# Substitutions in a minibinder against an Anaerolineae response regulator

The target was a response regulator from an Anaerolineae bacterium, possibly a single domain of it.

Target sequence: MIRRILIVDDDPDILLLLTRSLTLVGPDYQLEVCQSGTEALTLGQIRPFDLVISDYSMDDLNGLQLASKLKERQPELKVILMSGNGYAGLAQKTAEAGLNGFISKPFKLAKVFETVRAVLEA

Starting binder: MSPAERRAYEAFRALGMTPEAAYRDYRFAKLLVKNYFPDYSPERVEALVAEAARRDDREARRLGLDEEEKRSPRYIDRIAYDFVEDLAREAEQ

The two are predicted to dock like this:
């Protein structure tokens, strides 16, 4: 079964880096990307995903708000948050929200691959 | 395009790619280096990107890859990825 992953980040360079990297290594994933939380929410209302990888710091809808709204329709959705901001306690907030992983920016791609695989296989 | 950027781009062109493919692969390699080493100067970033392209050429010769294989985005991205991972491990020591 091919896993469907949505990648959400307002930085198009991060989207390019992650999509080419995830296509390069690991299992075949079906990857979709978008640059805003509102667009991601719309996509999540149209179709299910196995995993959402979302930046936290987005102007319209932050990653925690996005995850909460997506899980209203899809309670078993797996979510990984990414952040390069120095927000104190964000990793803890991620865990308290019941989300499945957290990745600090900048990141090594091996850590991203390990986290994605572990989350999807759990 | 700065002189360092031109040299790095030309290193990908030397692999026998079309201009468009060379720029696409140069850009991905540059994003890799910048992501792993965000504090490196632009000039140092470009030098490392050029080295990734040269490593690609040496590795393709060692493996005996045909022209189609060595120009595939999958192979080129893998070599750039492996190069940057090696650099990151060295930096941790």
């Amino acid at each position: 079964m091919i896993r469907r992953i949505l990648i959400v980040d307002d930085d198009p360079d991060i989207l390019l880096l992650l999509t080419r990297s995830l296509t390069l290594v690991g299992p075949d994933y079906q990857l979709e990307v978008c640059q805003s939380g509102t667009e991601a929410l719309t996509l999540g209302q149209i179709r299910p995903f196995d995993l959402v990888i979302s930046d936290y710091s987005m102007d319209d809808l932050n990653g925690l708000q996005l995850a909460s709204k997506l899980k209203e329709r899809q309670p078993e959705l797996k979510v990984i948050l990414m952040s390069g901001n120095g927000y104190a306690g964000l990793a803890q907030k991620t865990a308290e929200a019941g989300l499945n992983g957290f990745i600090s920016k900048p990141f090594k791609l091996a850590k991203v691959f390990e986290t994605v695989r572990a989350v999807l296989e759990a | 395009m700065s002189p360092a950027e031109r040299r790095a781009y030309e290193a990908f062109r030397a692999l026998g790619m079309t201009p468009e493919a060379a720029y696409r692969d140069y850009r991905f390699a540059k994003l890799l280096v910048k992501n792993y080493f965000p504090d490196y100067s632009p000039e140092r970033v470009e030098a490392l990107v050029a080295e990734a392209a040269r490593r690609d050429d040496r590795e393709a010769r060692r493996l005996g890859l045909d022209e189609e294989e060595k120009r595939s985005p999958r192979y080129i991205d893998r070599i750039a990825y492996d190069f940057v991972e090696d650099l990151a491990r060295e930096a941790e020591q």

Every structure, and every gain, loss or preservation of binding, was computed rather than measured.

## Helices 2 and 6 and a loop of the binder

Step 1 changed binder Phe28 to Gln and Glu85 to Tyr. Our calculations indicated that the pair strongly disfavored complex formation relative to the starting design, the initial incumbent. Phe28, on helix 2, had rested against target Leu17 and Arg20, while Glu85, on helix 6, had only grazed target Lys108, Leu109 and Ala110. The variant could not be placed reliably, and neither substitution could be singled out.

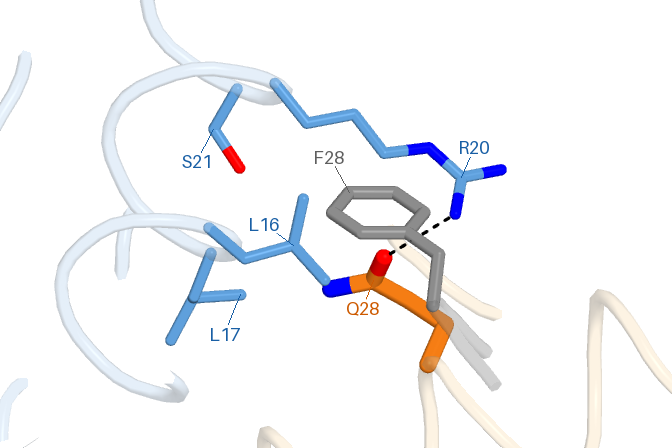
Phe28 to Gln near target Leu16, Leu17, Arg20 and Ser21, with the old side chain gray, the new one orange and target residues blue. The close-ups each come from a single predicted structure, whose polar contacts are dashed; only those that persist from model to model count as bonds in the text.

In step 2, the Leu32 to Phe and Asp77 to Glu variant was judged far worse in predicted binding. Leu32 had touched target Leu17, and Asp77 had formed a salt bridge with target Arg20 and leaned on target Leu24. Both replacements kept the chemistry but added size, and no trustworthy complex emerged.

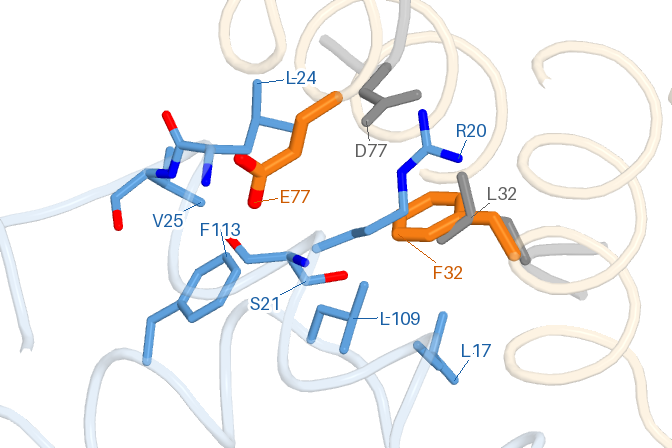
Leu32 to Phe and Asp77 to Glu, laid onto the earlier pose, near target Leu17, Arg20, Leu24 and Leu109.

Step 3 evaluated Pro38 to Val, giving a much looser predicted binder than the incumbent. This loop proline had lain against target Pro106, whereas the valine variant had no dependable pose. Proline's rigidity may have helped shape the loop.

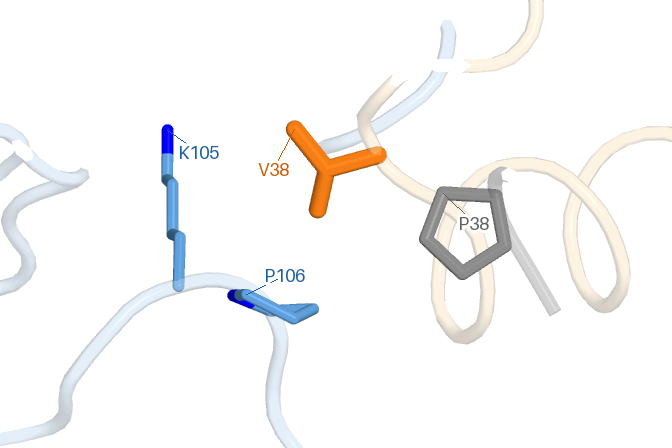
Pro38 to Val beside target Lys105 and Pro106.

Once Glu85 was changed to Gln in step 4, the binder was predicted to grip far more tightly, and it became the incumbent. The glutamate had been marginal, and the uncharged glutamine made no lasting contact. Elsewhere, binder Leu31 reached target Leu17, and binder Asn35 gained contact with target Leu109 and a hydrogen bond to its backbone. Binder Leu32, Asn35 and Tyr36 lost contact with target Leu17, Phe107 and Lys108, respectively. The benefit was presumably indirect, since contacts at position 85 did not explain it.

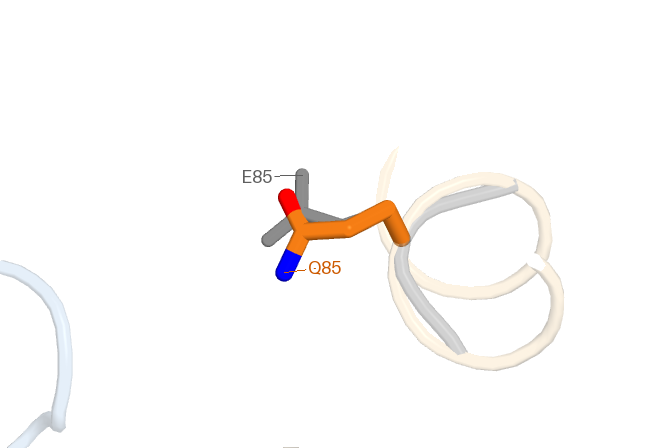
Glu85 to Gln, with the old binder laid onto the new pose and no target residue close enough to draw.

## Helix 2 opposite target Leu17 and Arg20

For step 5, calculations indicated that Phe28 to His strongly disfavored the complex. Histidine kept the contacts with target Leu17 and Arg20 and added Leu16, but binder Arg74 lost a hydrogen bond to the target Thr23 backbone, and binder Tyr81 left target Val25. A smaller, more polar ring probably suited this leucine-rich surface poorly.

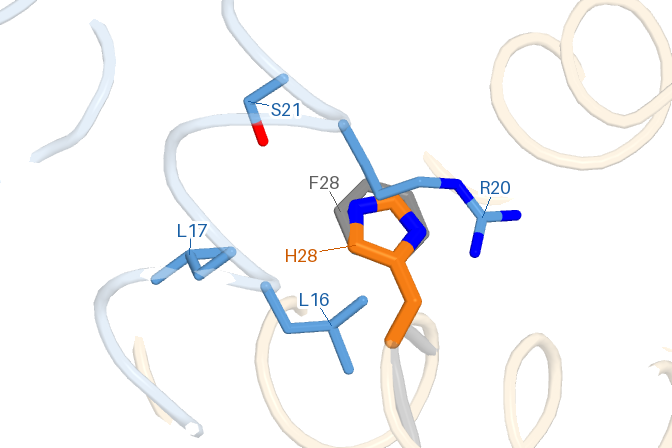
Phe28 to His among target Leu16, Leu17, Arg20 and Ser21.

The Phe28 to Tyr variant of step 6 was judged about equivalent in computed binding, so Phe28 stayed. Tyrosine preserved the contacts with target Leu17 and Arg20 and added a hydrogen bond to target Ser21, without a net gain. The six-membered ring seemed to be what mattered.

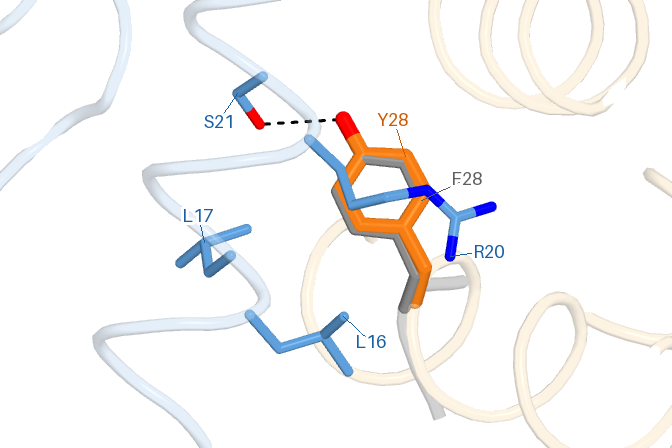
Phe28 to Tyr among target Leu16, Leu17, Arg20 and Ser21.

Step 7 evaluated Leu32 to Tyr, and the result was a far looser predicted binder. In the incumbent, Leu32 only brushed target Leu17, Ser21 and Leu109, yet tyrosine left the binding mode uncertain. Light contact apparently did not mean there was room for a ring.

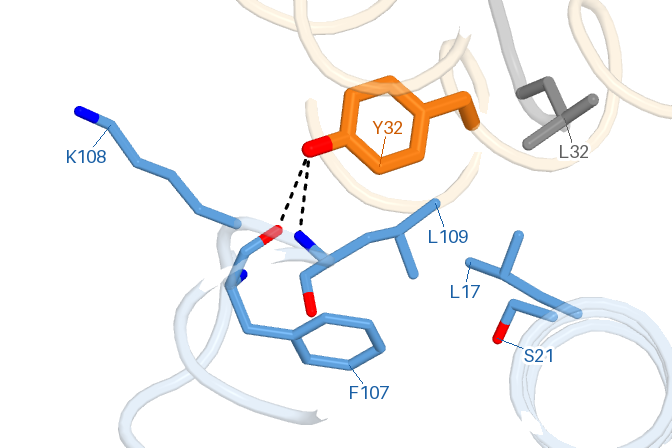
Leu32 to Tyr near target Leu17, Ser21, Phe107, Lys108 and Leu109.

With Asp25 changed to Lys in step 8, the modelled grip was much looser. Aspartate had formed a salt bridge with target Arg20, whereas lysine found no regular partner and probably repelled that arginine. The contacts that binder Leu31 and Asn35 had gained in step 4 also disappeared, and a new salt bridge between binder Glu92 and target Lys108 did not compensate.

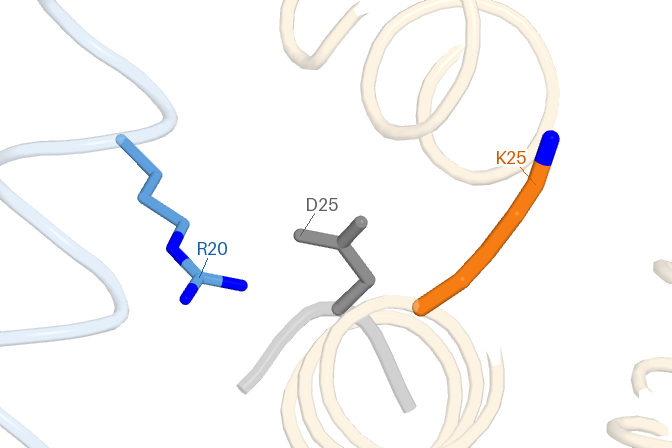
Asp25 to Lys beside target Arg20.

In step 9, Phe28 to Glu was calculated to disfavor complex formation heavily. The ring against target Leu17 and Arg20 was gone, and no credible pose remained. Glutamate could in principle pair with arginine, but a charge beside the leucines was probably too costly, in keeping with the histidine result.

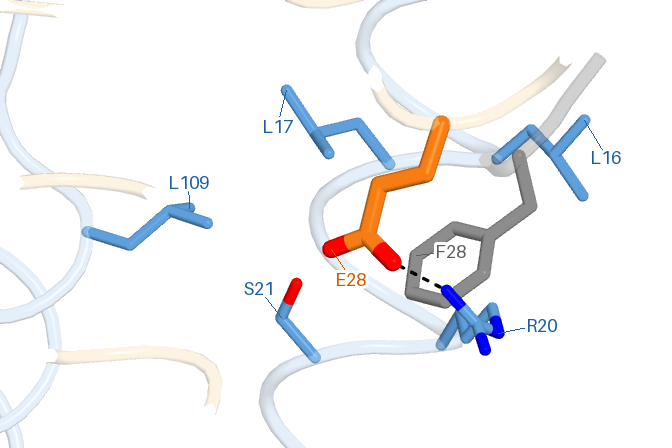
Phe28 to Glu near target Leu16, Leu17, Arg20, Ser21 and Leu109.

Predicted binding of the Leu31 to Tyr variant, step 10, was judged far worse. Leu31 had nestled against target Asp13, Leu16 and Leu17, while the variant could not be positioned with confidence. The larger side chain may have crowded a close fit.

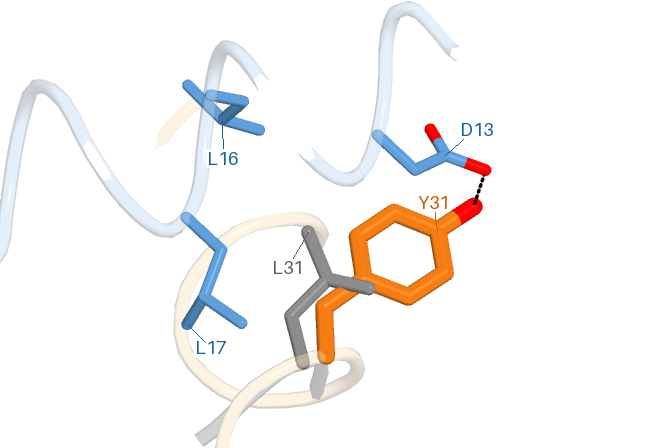
Leu31 to Tyr beside target Asp13, Leu16 and Leu17.

## Helix 6 and helix 2 along the target's hydrophobic face

Step 11 evaluated Tyr81 to Phe, yielding a tighter predicted binder that became the incumbent. Tyrosine had touched target Leu24 and Val25, and phenylalanine kept both and added Phe113. Binder Phe28 also reached target Ser21 and binder Leu32 regained target Leu17, although the hydrogen bond from binder Arg74 to target Thr23 was lost. Removing the hydroxyl plausibly let the ring settle into this nonpolar patch.

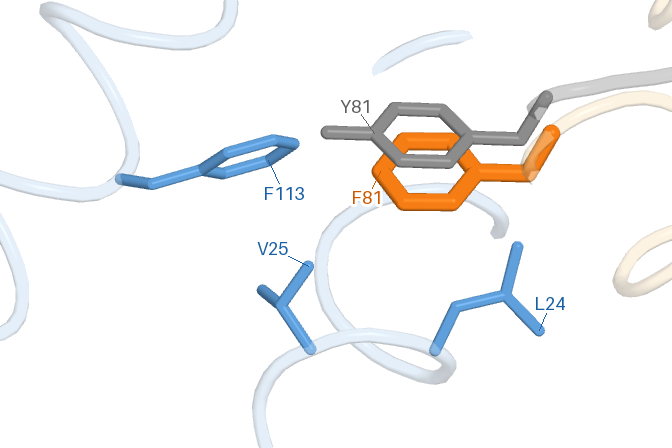
Tyr81 to Phe against target Leu24, Val25 and Phe113.

When Leu32 to Tyr was made on the new incumbent in step 12, the binder was predicted to hold far more loosely. Leucine had been touching target Leu17, and tyrosine again gave no reliable complex, reinforcing the suspicion that space was limited.

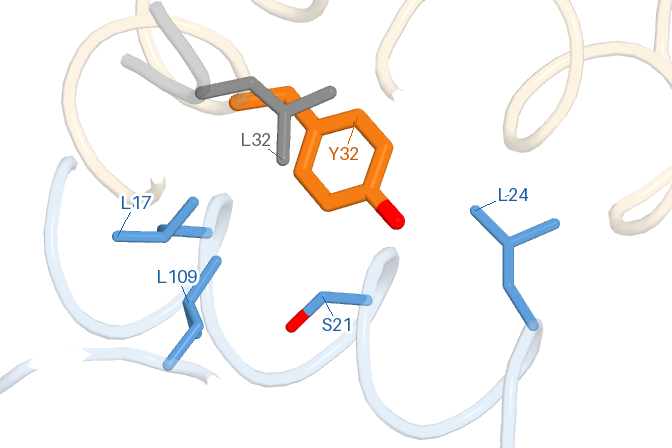
Leu32 to Tyr, laid onto the earlier pose, near target Leu17, Ser21, Leu24 and Leu109.

Step 13 combined Arg24 to Tyr with Phe81 to Ser, which our calculations indicated greatly disfavored the complex. Binder Arg24, on helix 2, had sat near the like-charged target Arg20, and tyrosine instead lay against that residue and target Leu16. Serine, however, gave up target Val25 and Phe113 and scarcely reached Leu24, while binder Arg78 lost its hydrogen bond to the target Leu24 backbone. Loss of the Phe81 ring was the likelier cause, though it was not isolated.

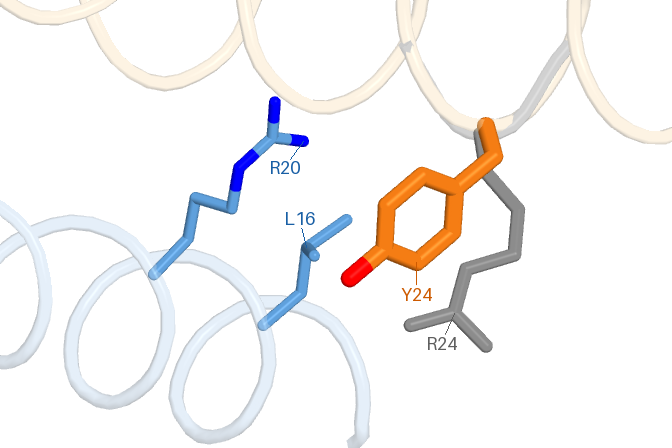
Arg24 to Tyr beside target Leu16 and Arg20.

In step 14, the Arg24 to Glu and Leu32 to Asp variant was judged much worse in modelled binding. Glutamate offered a charge complementary to target Arg20, but aspartate put a charge where leucine had met target Leu17. With no dependable pose, their effects could not be separated.

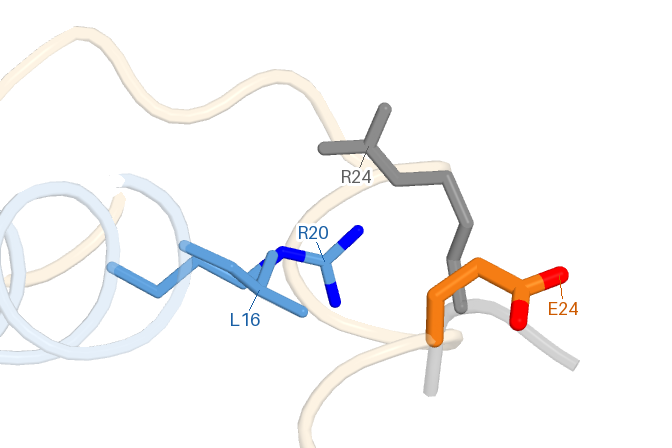
Arg24 to Glu, laid onto the earlier pose, beside target Leu16 and Arg20.

Step 15 evaluated Leu32 to Phe alone, producing a far looser predicted binder. The ring kept target Leu17 and added Leu109, but binder Phe28 lost target Ser21 and Leu24, and binder Asp77 no longer rested against target Arg20. As suspected for tyrosine, extra bulk seemed to unseat neighboring contacts.

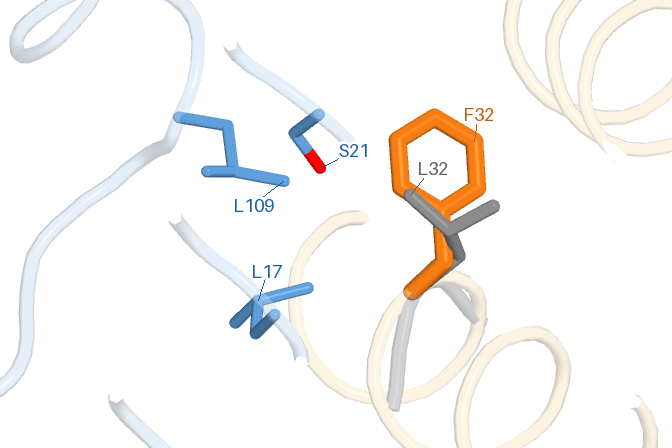
Leu32 to Phe near target Leu17, Ser21 and Leu109.

Once Arg24 to Leu and Asp25 to Thr were made in step 16, the binder was expected to grip more tightly, and it became the incumbent. Leucine only skimmed target Leu16 and Arg20 but removed the positive charge near that arginine. Threonine replaced the salt bridge to target Arg20 with a hydrogen bond. Relief of repulsion may have contributed, but neither substitution was tested alone.

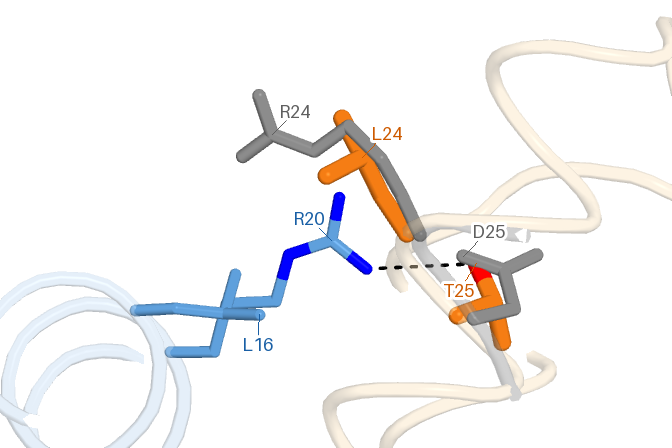
Arg24 to Leu and Asp25 to Thr beside target Leu16 and Arg20.

## The complex as a whole

The best design carried Arg24 to Leu, Asp25 to Thr, Tyr81 to Phe and Glu85 to Gln. It was predicted to bind far better than the starting design, with a confidently modelled interface.

Final binder: MSPAERRAYEAFRALGMTPEAAYLTYRFAKLLVKNYFPDYSPERVEALVAEAARRDDREARRLGLDEEEKRSPRYIDRIAFDFVQDLAREAEQ

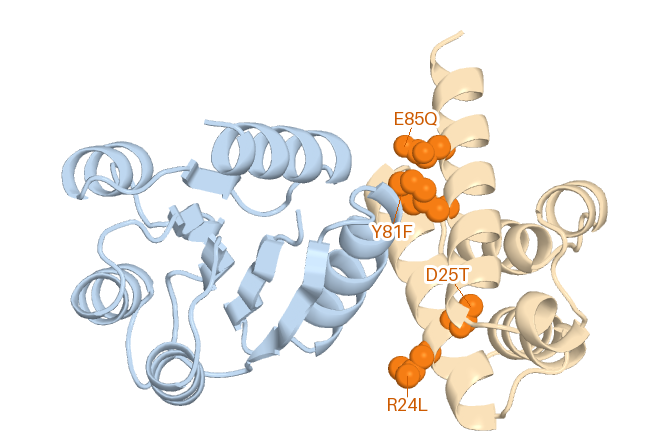
The whole final complex, with the target pale blue, the binder pale orange and side chains that differ from the start as orange spheres.

## What the target wanted

The predictions favored nonpolar side chains of the right size. Binder position 28 wanted Phe or Tyr over target Leu17 and Arg20, and position 81 favored Phe against target Leu24, Val25 and Phe113. Leucine was preferred at binder positions 31 and 32, beside target Leu17.

Polar contacts framed this core. Binder Arg27 and Asp77 formed salt bridges with target Asp13 and Arg20, respectively. Binder Asn35 hydrogen-bonded to the backbone of target Phe107 and Leu109, and binder Arg78 to that of target Leu24, while binder Tyr36 lay against target Leu109. None of these was varied alone.

Near target Arg20, the predictions favored the neutral pair of binder Leu24 and Thr25, and at the binder's edge they favored Gln over Glu at position 85. They argued against Lys at binder position 25, His or Glu at 28, Tyr at 31, aromatic rings at 32 and Val in place of Pro38.